# Tuning a minibinder against ribosomal RNA large subunit methyltransferase H

The starting design is an 89-residue minibinder whose three-stranded sheet lies against this bacterial enzyme. Every verdict on binding comes from a predicted interface, so structures and outcomes alike are computed, not measured.

Target sequence: MIINIISIGKIKEPYIKDAVLEYKKRLGPYVKIKELELKAESFGADIKEKVKKIEGERLLKSLEKYNKENIFLLDENEKEYSSIGFSRLLESKDELVFVVAGSLGWSDDLRQSSFKKISLSKMTFPHELARLLLFEQIYRGVTIIKGKDYHY

Starting binder: MDLENLTLEEAMELIDELFDELENSEDLEERKVERYEKNGYYYYFGDAVKENEDGDYEKFTVGKRFKAPSEDDIDDLIDIIEDLLEILS

Here is the predicted structure of the unmutated complex.
């Protein structure tokens, strides 16, 4: 199983980096993880929509090599997956691509795209914490697939 | 290199050599390597970051655990070697 994670910007907080690393260590026996951190654009606040468009174009380009049916955008406005439902998603495919928006959110091109969207929670999280939560939920889903009772 | 003809011992030795190269690579950033044997399990983990030509960051993770590696594990060992060679290329 290959899990690709594409995100905009670096994780800056050391405690979040360390927590993500711990989940990657735990996942290593079960999944191959590939990550791409796209460079965040640095402009003044009065050009946010232009920056979102540029980041969206670069993100769409990075997605061209993947099967569209394997791509999932993380979006809090969608229906939430249960841990069991997410485990079934993980088990259903040999390769998955999860996309995490930058701090500015989705461009219009991505919002209007036909890519599937999923939610892990109705709550809004900072993008770095959202990336950590994605790794935790992937780990939880994998343990469910392997018959472990982590959910309990 | 001809990975299809590696013996178990050759594959294990090559993996150790490639993890040493990863840990010491000047082309990779944020390098982390863990290798240990405990209770008959062999654990391998490598994590690193490389800036690509577009100024984006490619993050490479390789990890596997084996219970007393055997000839039945050779395909998984070759997969690790291929992953490490990709990271180091």
């Amino acid at each position: 199983m290959i899990i690709n994670i594409i995100s905009i910007g670096k994780i800056k907080e050391p405690y979040i980096k360390d927590a993500v690393l711990e989940y990657k260590k735990r996942l290593g026996p079960y999944v191959k993880i590939k990550e791409l951190e796209l460079k965040a654009e640095s402009f003044g606040a009065d050009i946010k929509e232009k920056v979102k468009k540029i980041e969206g174009e670069r993100l769409l380009k990075s997605l061209e090599k993947y099967n569209k049916e394997n791509i999932f955008l993380l979006d809090e406005n969608e229906k939430e997956y249960s841990s069991i439902g997410f485990s079934r998603l993980l088990e259903s495919k040999d390769e998955l691509v999860f996309v995490v928006a930058g701090s500015l959110g989705w461009s219009d091109d991505l919002r209007q795209s036909s890519f599937k969207k999923i939610s892990l929670s109705k709550m809004t999280f900072p993008h770095e914490l959202a990336r950590l939560l994605l790794f935790e939920q992937i780990y939880r889903g994998v343990t469910i697939i392997k018959g472990k009772d982590y959910h309990y | 290199m001809d990975l299809e003809n590696l013996t178990l011992e050759e594959a294990m030795e090559l993996i150790d050599e490639l993890f040493d190269e990863l840990e010491n690579s000047e082309d990779l950033e944020e390098r982390k390597v863990e290798r240990y044997e405990k209770n008959g399990y062999y654990y391998y983990f490598g994590d690193a970051v490389k800036e690509n030509e577009d100024g984006d960051y490619e993050k490479f993770t390789v990890g596997k655990r084996f219970k007393a590696p055997s000839e039945d594990d050779i395909d998984d060992l070759i997969d690790i070697i291929e992953d490490l060679l990709e990271i180091l290329s």

The binder's third strand pairs with a target strand through backbone hydrogen bonds, binder Tyr57 to target Glu37 and binder Lys59 to target Glu35. On the second strand, Phe45 rests against Leu21, Lys24 and Lys25 of a target helix. The binder's Glu30, Glu34, Asp47, Asp56 and Asp83 form salt bridges with the target's Lys17, Lys25, Lys24, Arg58 and Lys32, respectively.

Each mutant changes the incumbent, meaning the best binder so far, and is judged against it.

## Mutant 1

Here changing aspartate 83 to arginine and glutamate 86 to tryptophan lowers predicted binding. Both sit on the binder's second helix. Asp83 bridges to target Lys32, whereas arginine only grazes it, and tryptophan finds no lasting contact. Binder Asp79 takes over the bridge, but removing acids near target lysines probably still costs something. The incumbent stays.

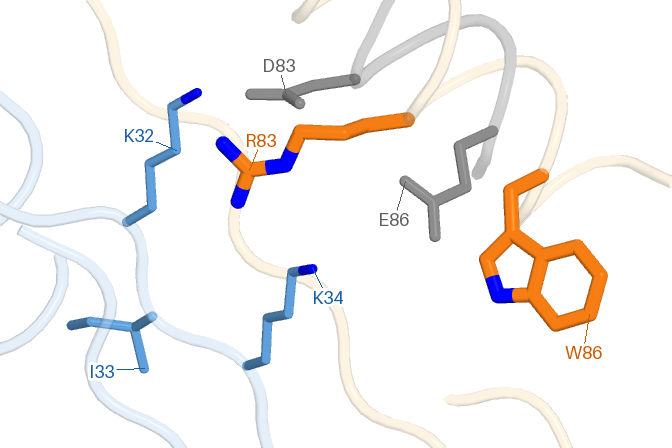
Aspartate 83 to arginine and glutamate 86 to tryptophan near target Lys32, Ile33 and Lys34, with old side chains gray, new ones orange and target residues blue. Dashes in these pictures mark polar contacts in a single prediction; the text goes by what most predictions agree on, which may be fewer bonds.

## Mutant 2

For lysine 32 to serine with lysine 59 to isoleucine, the computed verdict is beneficial. Ser32, on the first strand, still touches target Leu21. Ile59 gives up a salt bridge to target Glu37 but keeps the strand pairing and packing, and no longer puts positive charge near target Lys24 and Arg131. Less repulsion is a plausible explanation, though neither change is isolated. Both carry forward.

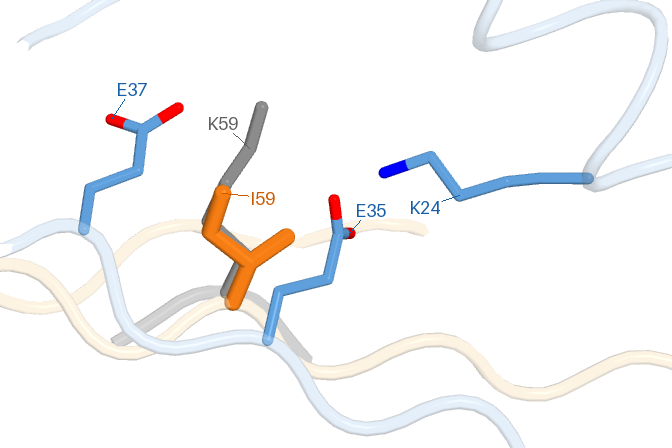
Lysine 59 to isoleucine, with target Lys24, Glu35 and Glu37.

## Mutant 3

The predicted affinity conferred by glutamate 34 to aspartate, aspartate 47 to tyrosine, asparagine 52 to aspartate and aspartate 83 to lysine trails the incumbent's badly. Asp34 keeps the bridge to target Lys25, and position 52 remains peripheral. Tyr47 and Lys83, however, forfeit the bridges to target Lys24 and Lys32, which likely contributes to the drop.

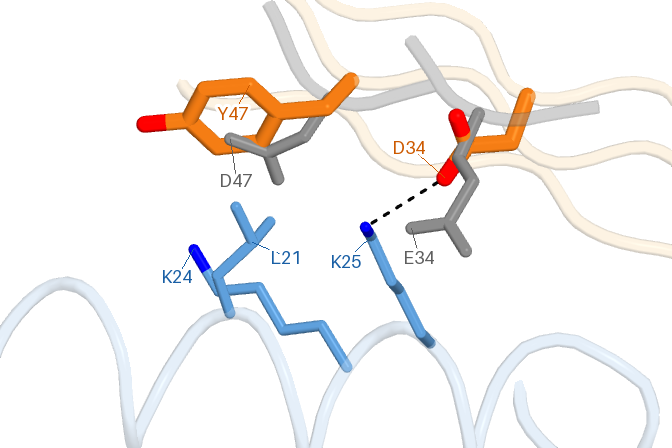
Aspartate 47 to tyrosine and glutamate 34 to aspartate, with target Leu21, Lys24 and Lys25.

## Mutant 4

Modelled binding after glutamate 34 to tyrosine, phenylalanine 45 to glutamine, aspartate 47 to glutamate and tyrosine 57 to asparagine is sharply reduced. Gln45 hardly reaches the helix that phenylalanine covers, and Glu47 keeps its bridge but leaves target Leu21. Tyr34 cannot bridge to target Lys25, while Asn57 holds the strand pairing without packing on target Lys10. The lost packing is a likely cause.

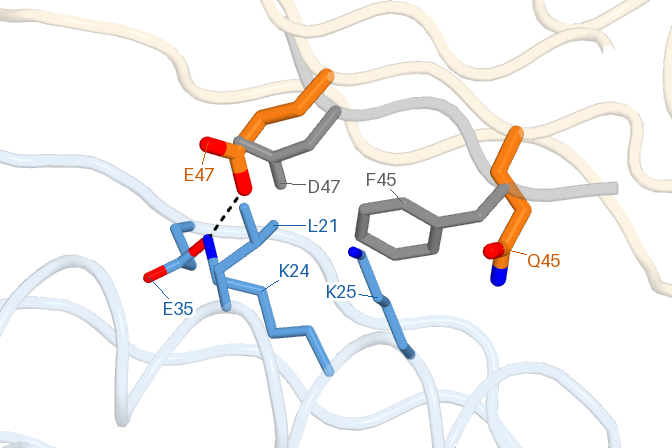
Aspartate 47 to glutamate and phenylalanine 45 to glutamine, with target Leu21, Lys24, Lys25 and Glu35.

## Mutant 5

After aspartate 47 to asparagine and arginine 65 to aspartate, predicted binding deteriorates greatly. In the incumbent, Asp47 bridges to target Lys24 and Arg65 leans on target Pro29. The mutant cannot be placed reliably on the target, so there are no new contacts to explain the result.

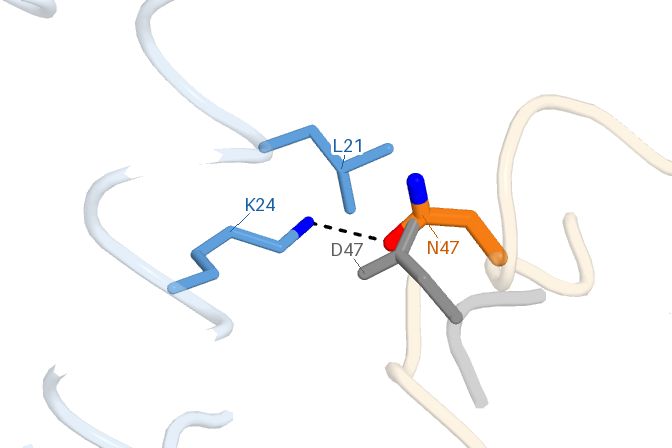
Aspartate 47 to asparagine, with target Leu21 and Lys24.

## Mutant 6

Here glutamate 34 to tyrosine, phenylalanine 45 to histidine, tyrosine 57 to lysine and glycine 63 to asparagine together lower predicted binding steeply. Tyr34 and His45 lose hold of the target helix, and Lys57 keeps its backbone bond but leaves target Lys10. Asn63 adds a hydrogen bond to the backbone of target Lys25, apparently too little to compensate.

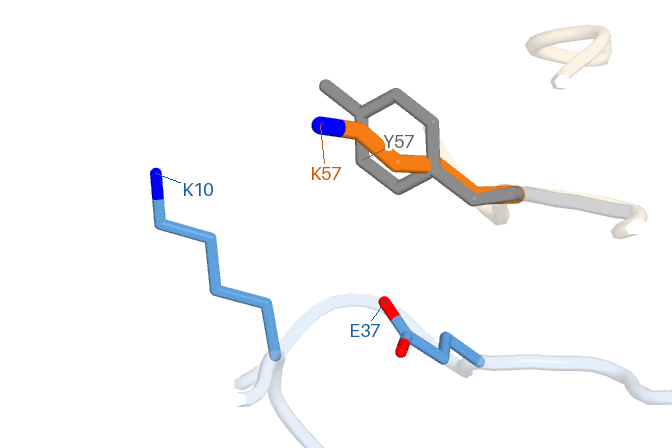
Tyrosine 57 to lysine, with target Lys10 and Glu37.

## Mutant 7

For glutamate 51 to lysine with arginine 65 to aspartate, the computed verdict is strongly detrimental. Glu51 has no stable target contact to lose, while Arg65 touches target Pro29. No trustworthy pose emerges, leaving the cause open.

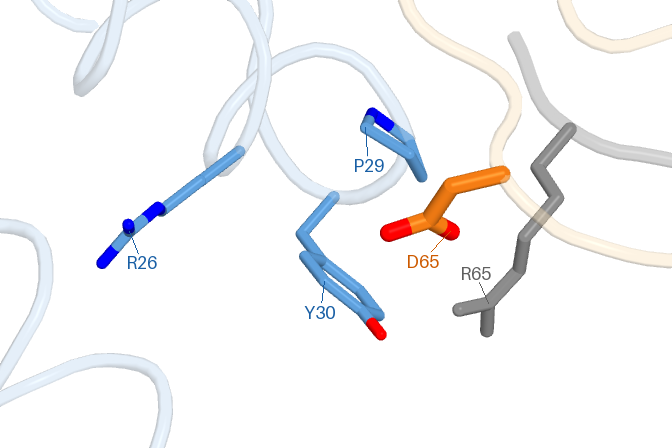
Arginine 65 to aspartate, overlaid on the incumbent's pose, with target Arg26, Pro29 and Tyr30.

## Mutant 8

The predicted affinity conferred by phenylalanine 19 to leucine, glycine 46 to alanine, aspartate 47 to asparagine and arginine 65 to aspartate exceeds the incumbent's. Asn47 trades the salt bridge to target Lys24 for a hydrogen bond and removes a negative charge near target Glu35. Asp65 still meets target Pro29, now joined by binder Tyr43.

Mutant 5 has those same changes at 47 and 65, so the difference lies with Leu19, Ala46 or both. Neither holds a target contact, but they may settle the fold, since alanine restricts a strand more than glycine does. All four carry forward.

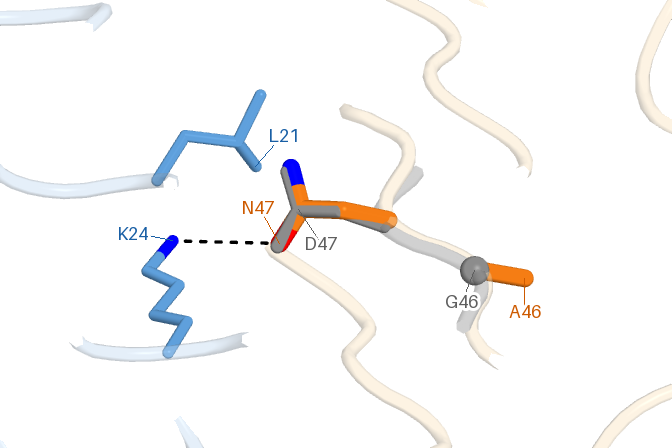
Aspartate 47 to asparagine and glycine 46 to alanine, with target Leu21 and Lys24.

## Mutant 9

Modelled binding after valine 62 to alanine and lysine 64 to arginine is essentially unchanged. Neither third-strand position engages the target firmly, before or after. Binder Glu30 loses a bridge to target Lys10 and binder Thr61 slips off target Lys24, at no evident cost. The incumbent stays.

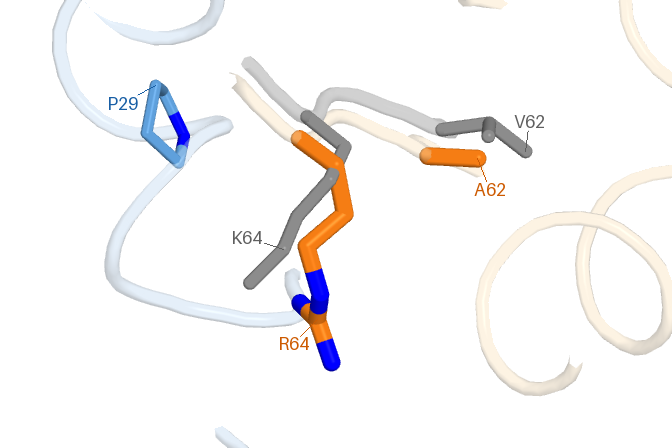
Lysine 64 to arginine and valine 62 to alanine, with target Pro29.

## Mutant 10

After asparagine 39 to aspartate, alanine 46 to glycine, asparagine 47 to tyrosine and aspartate 65 to arginine, predicted binding deteriorates. Positions 39 and 46 stay off the target. Tyr47 touches target Leu21 but drops the hydrogen bond to Lys24, and Arg65 drifts from target Pro29. Weaker helix contact or the restored glycine could be responsible.

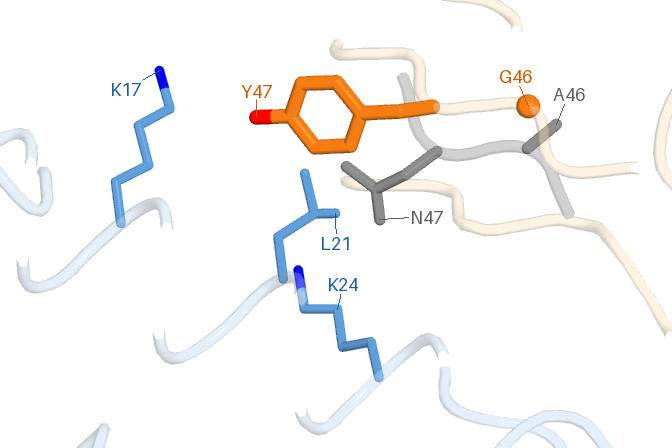
Asparagine 47 to tyrosine and alanine 46 to glycine, with target Lys17, Leu21 and Lys24.

## Mutant 11

Here changing isoleucine 59 to phenylalanine and aspartate 65 to serine lowers predicted binding. Phe59 keeps the contacts with target Glu35 and Glu37, and Ser65 still touches target Pro29. Binder Glu30 loses its bridge to target Lys10, but mutant 9 tolerates that, so the contacts do not explain this result.

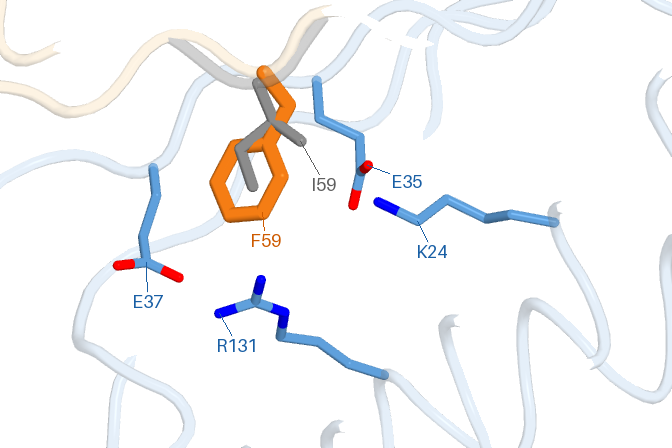
Isoleucine 59 to phenylalanine, with target Lys24, Glu35, Glu37 and Arg131.

## Mutant 12

For leucine 22 to isoleucine, serine 25 to aspartate, leucine 28 to isoleucine and glutamate 51 to lysine, the computed verdict is beneficial. These lie in the first helix, the following loop and the second strand, and none holds a target contact. Yet binder Thr61 and Gly63 gain backbone hydrogen bonds to target Ile33 and Gly28, extending the pairing. The changes may help the sheet seat itself. All four carry forward.

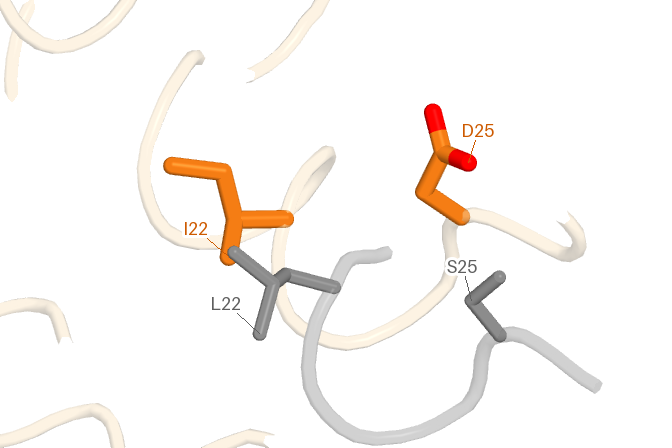
Leucine 22 to isoleucine and serine 25 to aspartate, with no target residue close enough to draw.

## Mutant 13

The predicted affinity conferred by phenylalanine 45 to methionine and glutamate 86 to isoleucine falls far below the incumbent's. Met45 reaches target Leu21 but not Lys24 or Lys25, suggesting that a flexible chain covers less than the ring. Ile86 abandons the bridges Glu86 now makes to target Lys32 and Lys34, and binder Thr61 unpairs from target Ile33.

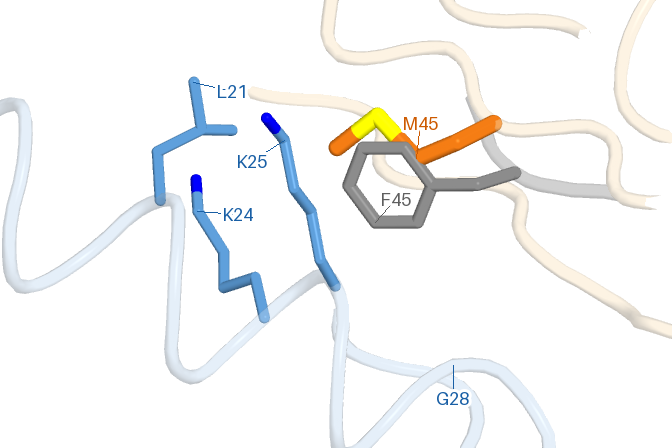
Phenylalanine 45 to methionine, with target Leu21, Lys24, Lys25 and Gly28.

## Mutant 14

Modelled binding after phenylalanine 60 to isoleucine, glycine 63 to glutamine, aspartate 65 to histidine and glutamate 86 to proline is greatly reduced. Ile60 loses the packing on target Lys34, His65 only brushes target Pro29, and Pro86 loses both salt bridges. Gln63 replaces glycine's backbone pairing with side-chain bonds to target Lys25 and Gly28, and may wedge the sheet away.

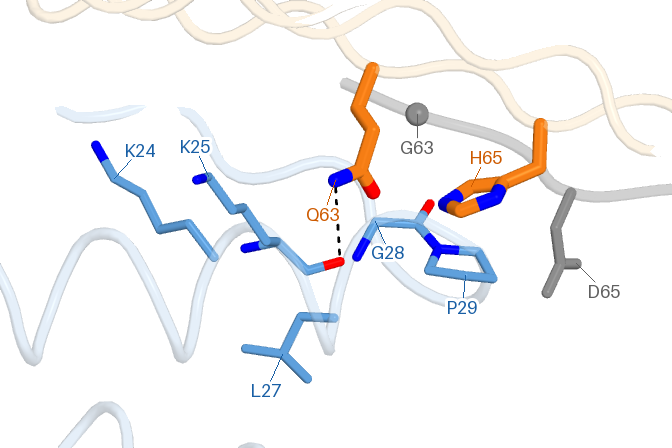
Glycine 63 to glutamine and aspartate 65 to histidine, with target Lys25, Gly28 and Pro29.

## Mutant 15

After serine 32 to alanine and asparagine 52 to tyrosine, predicted binding deteriorates. Ala32 still touches target Leu21, and position 52 loses only a glancing contact with target Leu36. The effect may be indirect, as binder Gly63 unpairs from target Gly28 and binder Glu86 releases target Lys32.

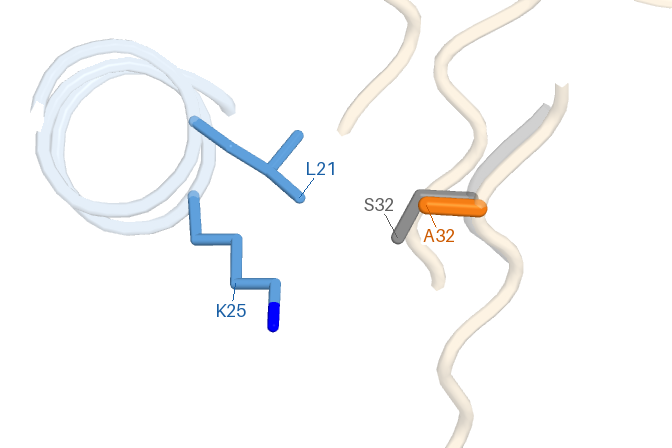
Serine 32 to alanine, with target Leu21 and Lys25.

## Mutant 16

Here glutamate 30 to lysine, aspartate 56 to proline, glutamate 58 to lysine and lysine 64 to tyrosine together lower predicted binding markedly. Binder Lys30 puts like charge beside target Lys17, where glutamate bridges to both Lys10 and Lys17. Pro56 packs on target Leu36 and Leu38 but gives up the bridge to Arg58 and the bond to Lys39's backbone. Binder positions 58 and 64 remain marginal, so lost charge pairing seems the likeliest cause.

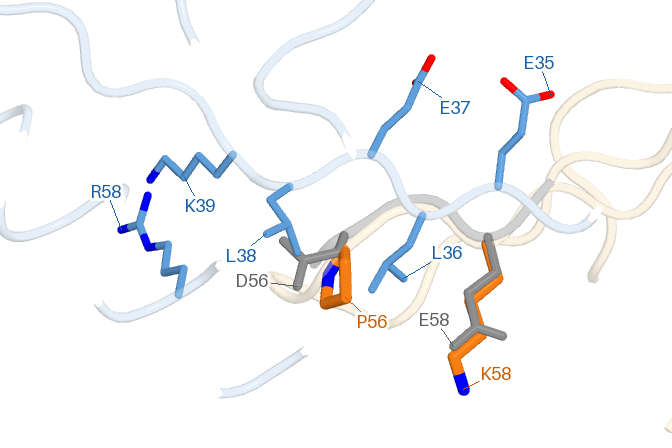
Aspartate 56 to proline and glutamate 58 to lysine, with target Leu36, Leu38, Lys39 and Arg58.

## Mutant 17

For glutamate 30 to isoleucine, phenylalanine 45 to glutamate, glycine 63 to arginine and glutamate 86 to lysine, the computed verdict is strongly detrimental. No reliable pose is found. Removing two bridging acids and the ring on the target helix, while adding bulk beside target Gly28, offers several possible reasons.

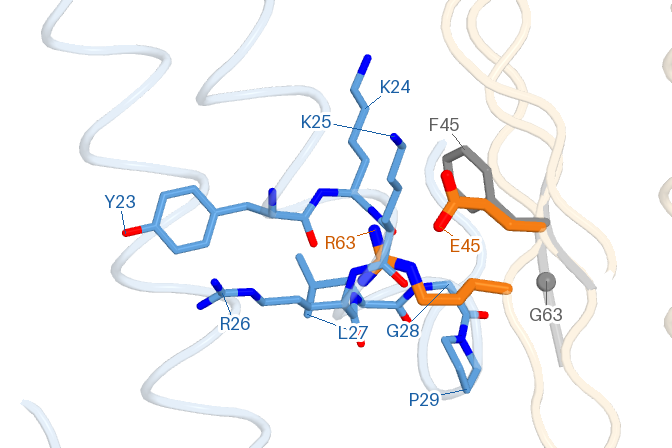
Glycine 63 to arginine and phenylalanine 45 to glutamate, overlaid on the incumbent's pose, with target Lys24, Lys25, Gly28 and Pro29.

## The best design and what the target wants

Mutant 12, which includes the changes from mutants 2 and 8, is the overall best. It is predicted to bind far better than the start, with a confidently modelled interface.

Final binder: MDLENLTLEEAMELIDELLDEIENDEDIEERSVERYEKNGYYYYFANAVKKNEDGDYEIFTVGKDFKAPSEDDIDDLIDIIEDLLEILS

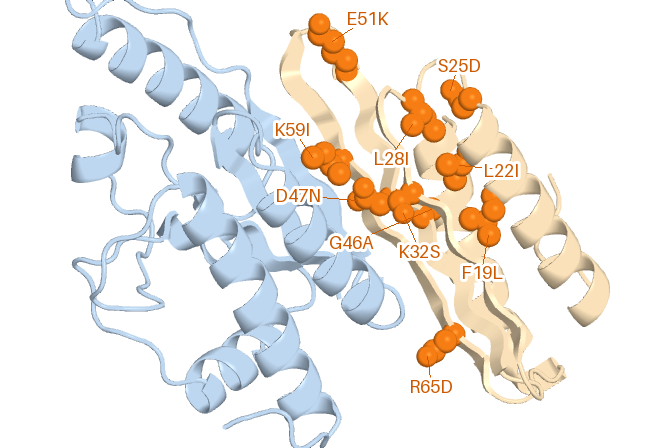
The final complex, with the target pale blue, the binder pale orange and side chains that differ from the start as orange spheres.

Since changes come in groups, the lessons for single positions are inferences. The predictions favor a binder strand whose backbone pairs with the target at binder positions 57, 59, 61 and 63. That strand seems to want tyrosine at 57 to pack on target Lys10, uncharged isoleucine at 59, and glycine at 63, where every larger residue appears in a much poorer mutant.

Over the target helix, they favor phenylalanine at 45, serine at 32 and a compact polar partner for target Lys24 at 47. Asn47 and Asp65 succeed only alongside Leu19 and Ala46, so residues away from the interface deserve attention too.

Around the rim, the predictions favor acids at binder positions 30, 34, 56, 83 and 86, facing the target's lysines and Arg58. Avoid making those positions positive or nonpolar, replacing the Phe45 ring, or crowding the backbone pairing.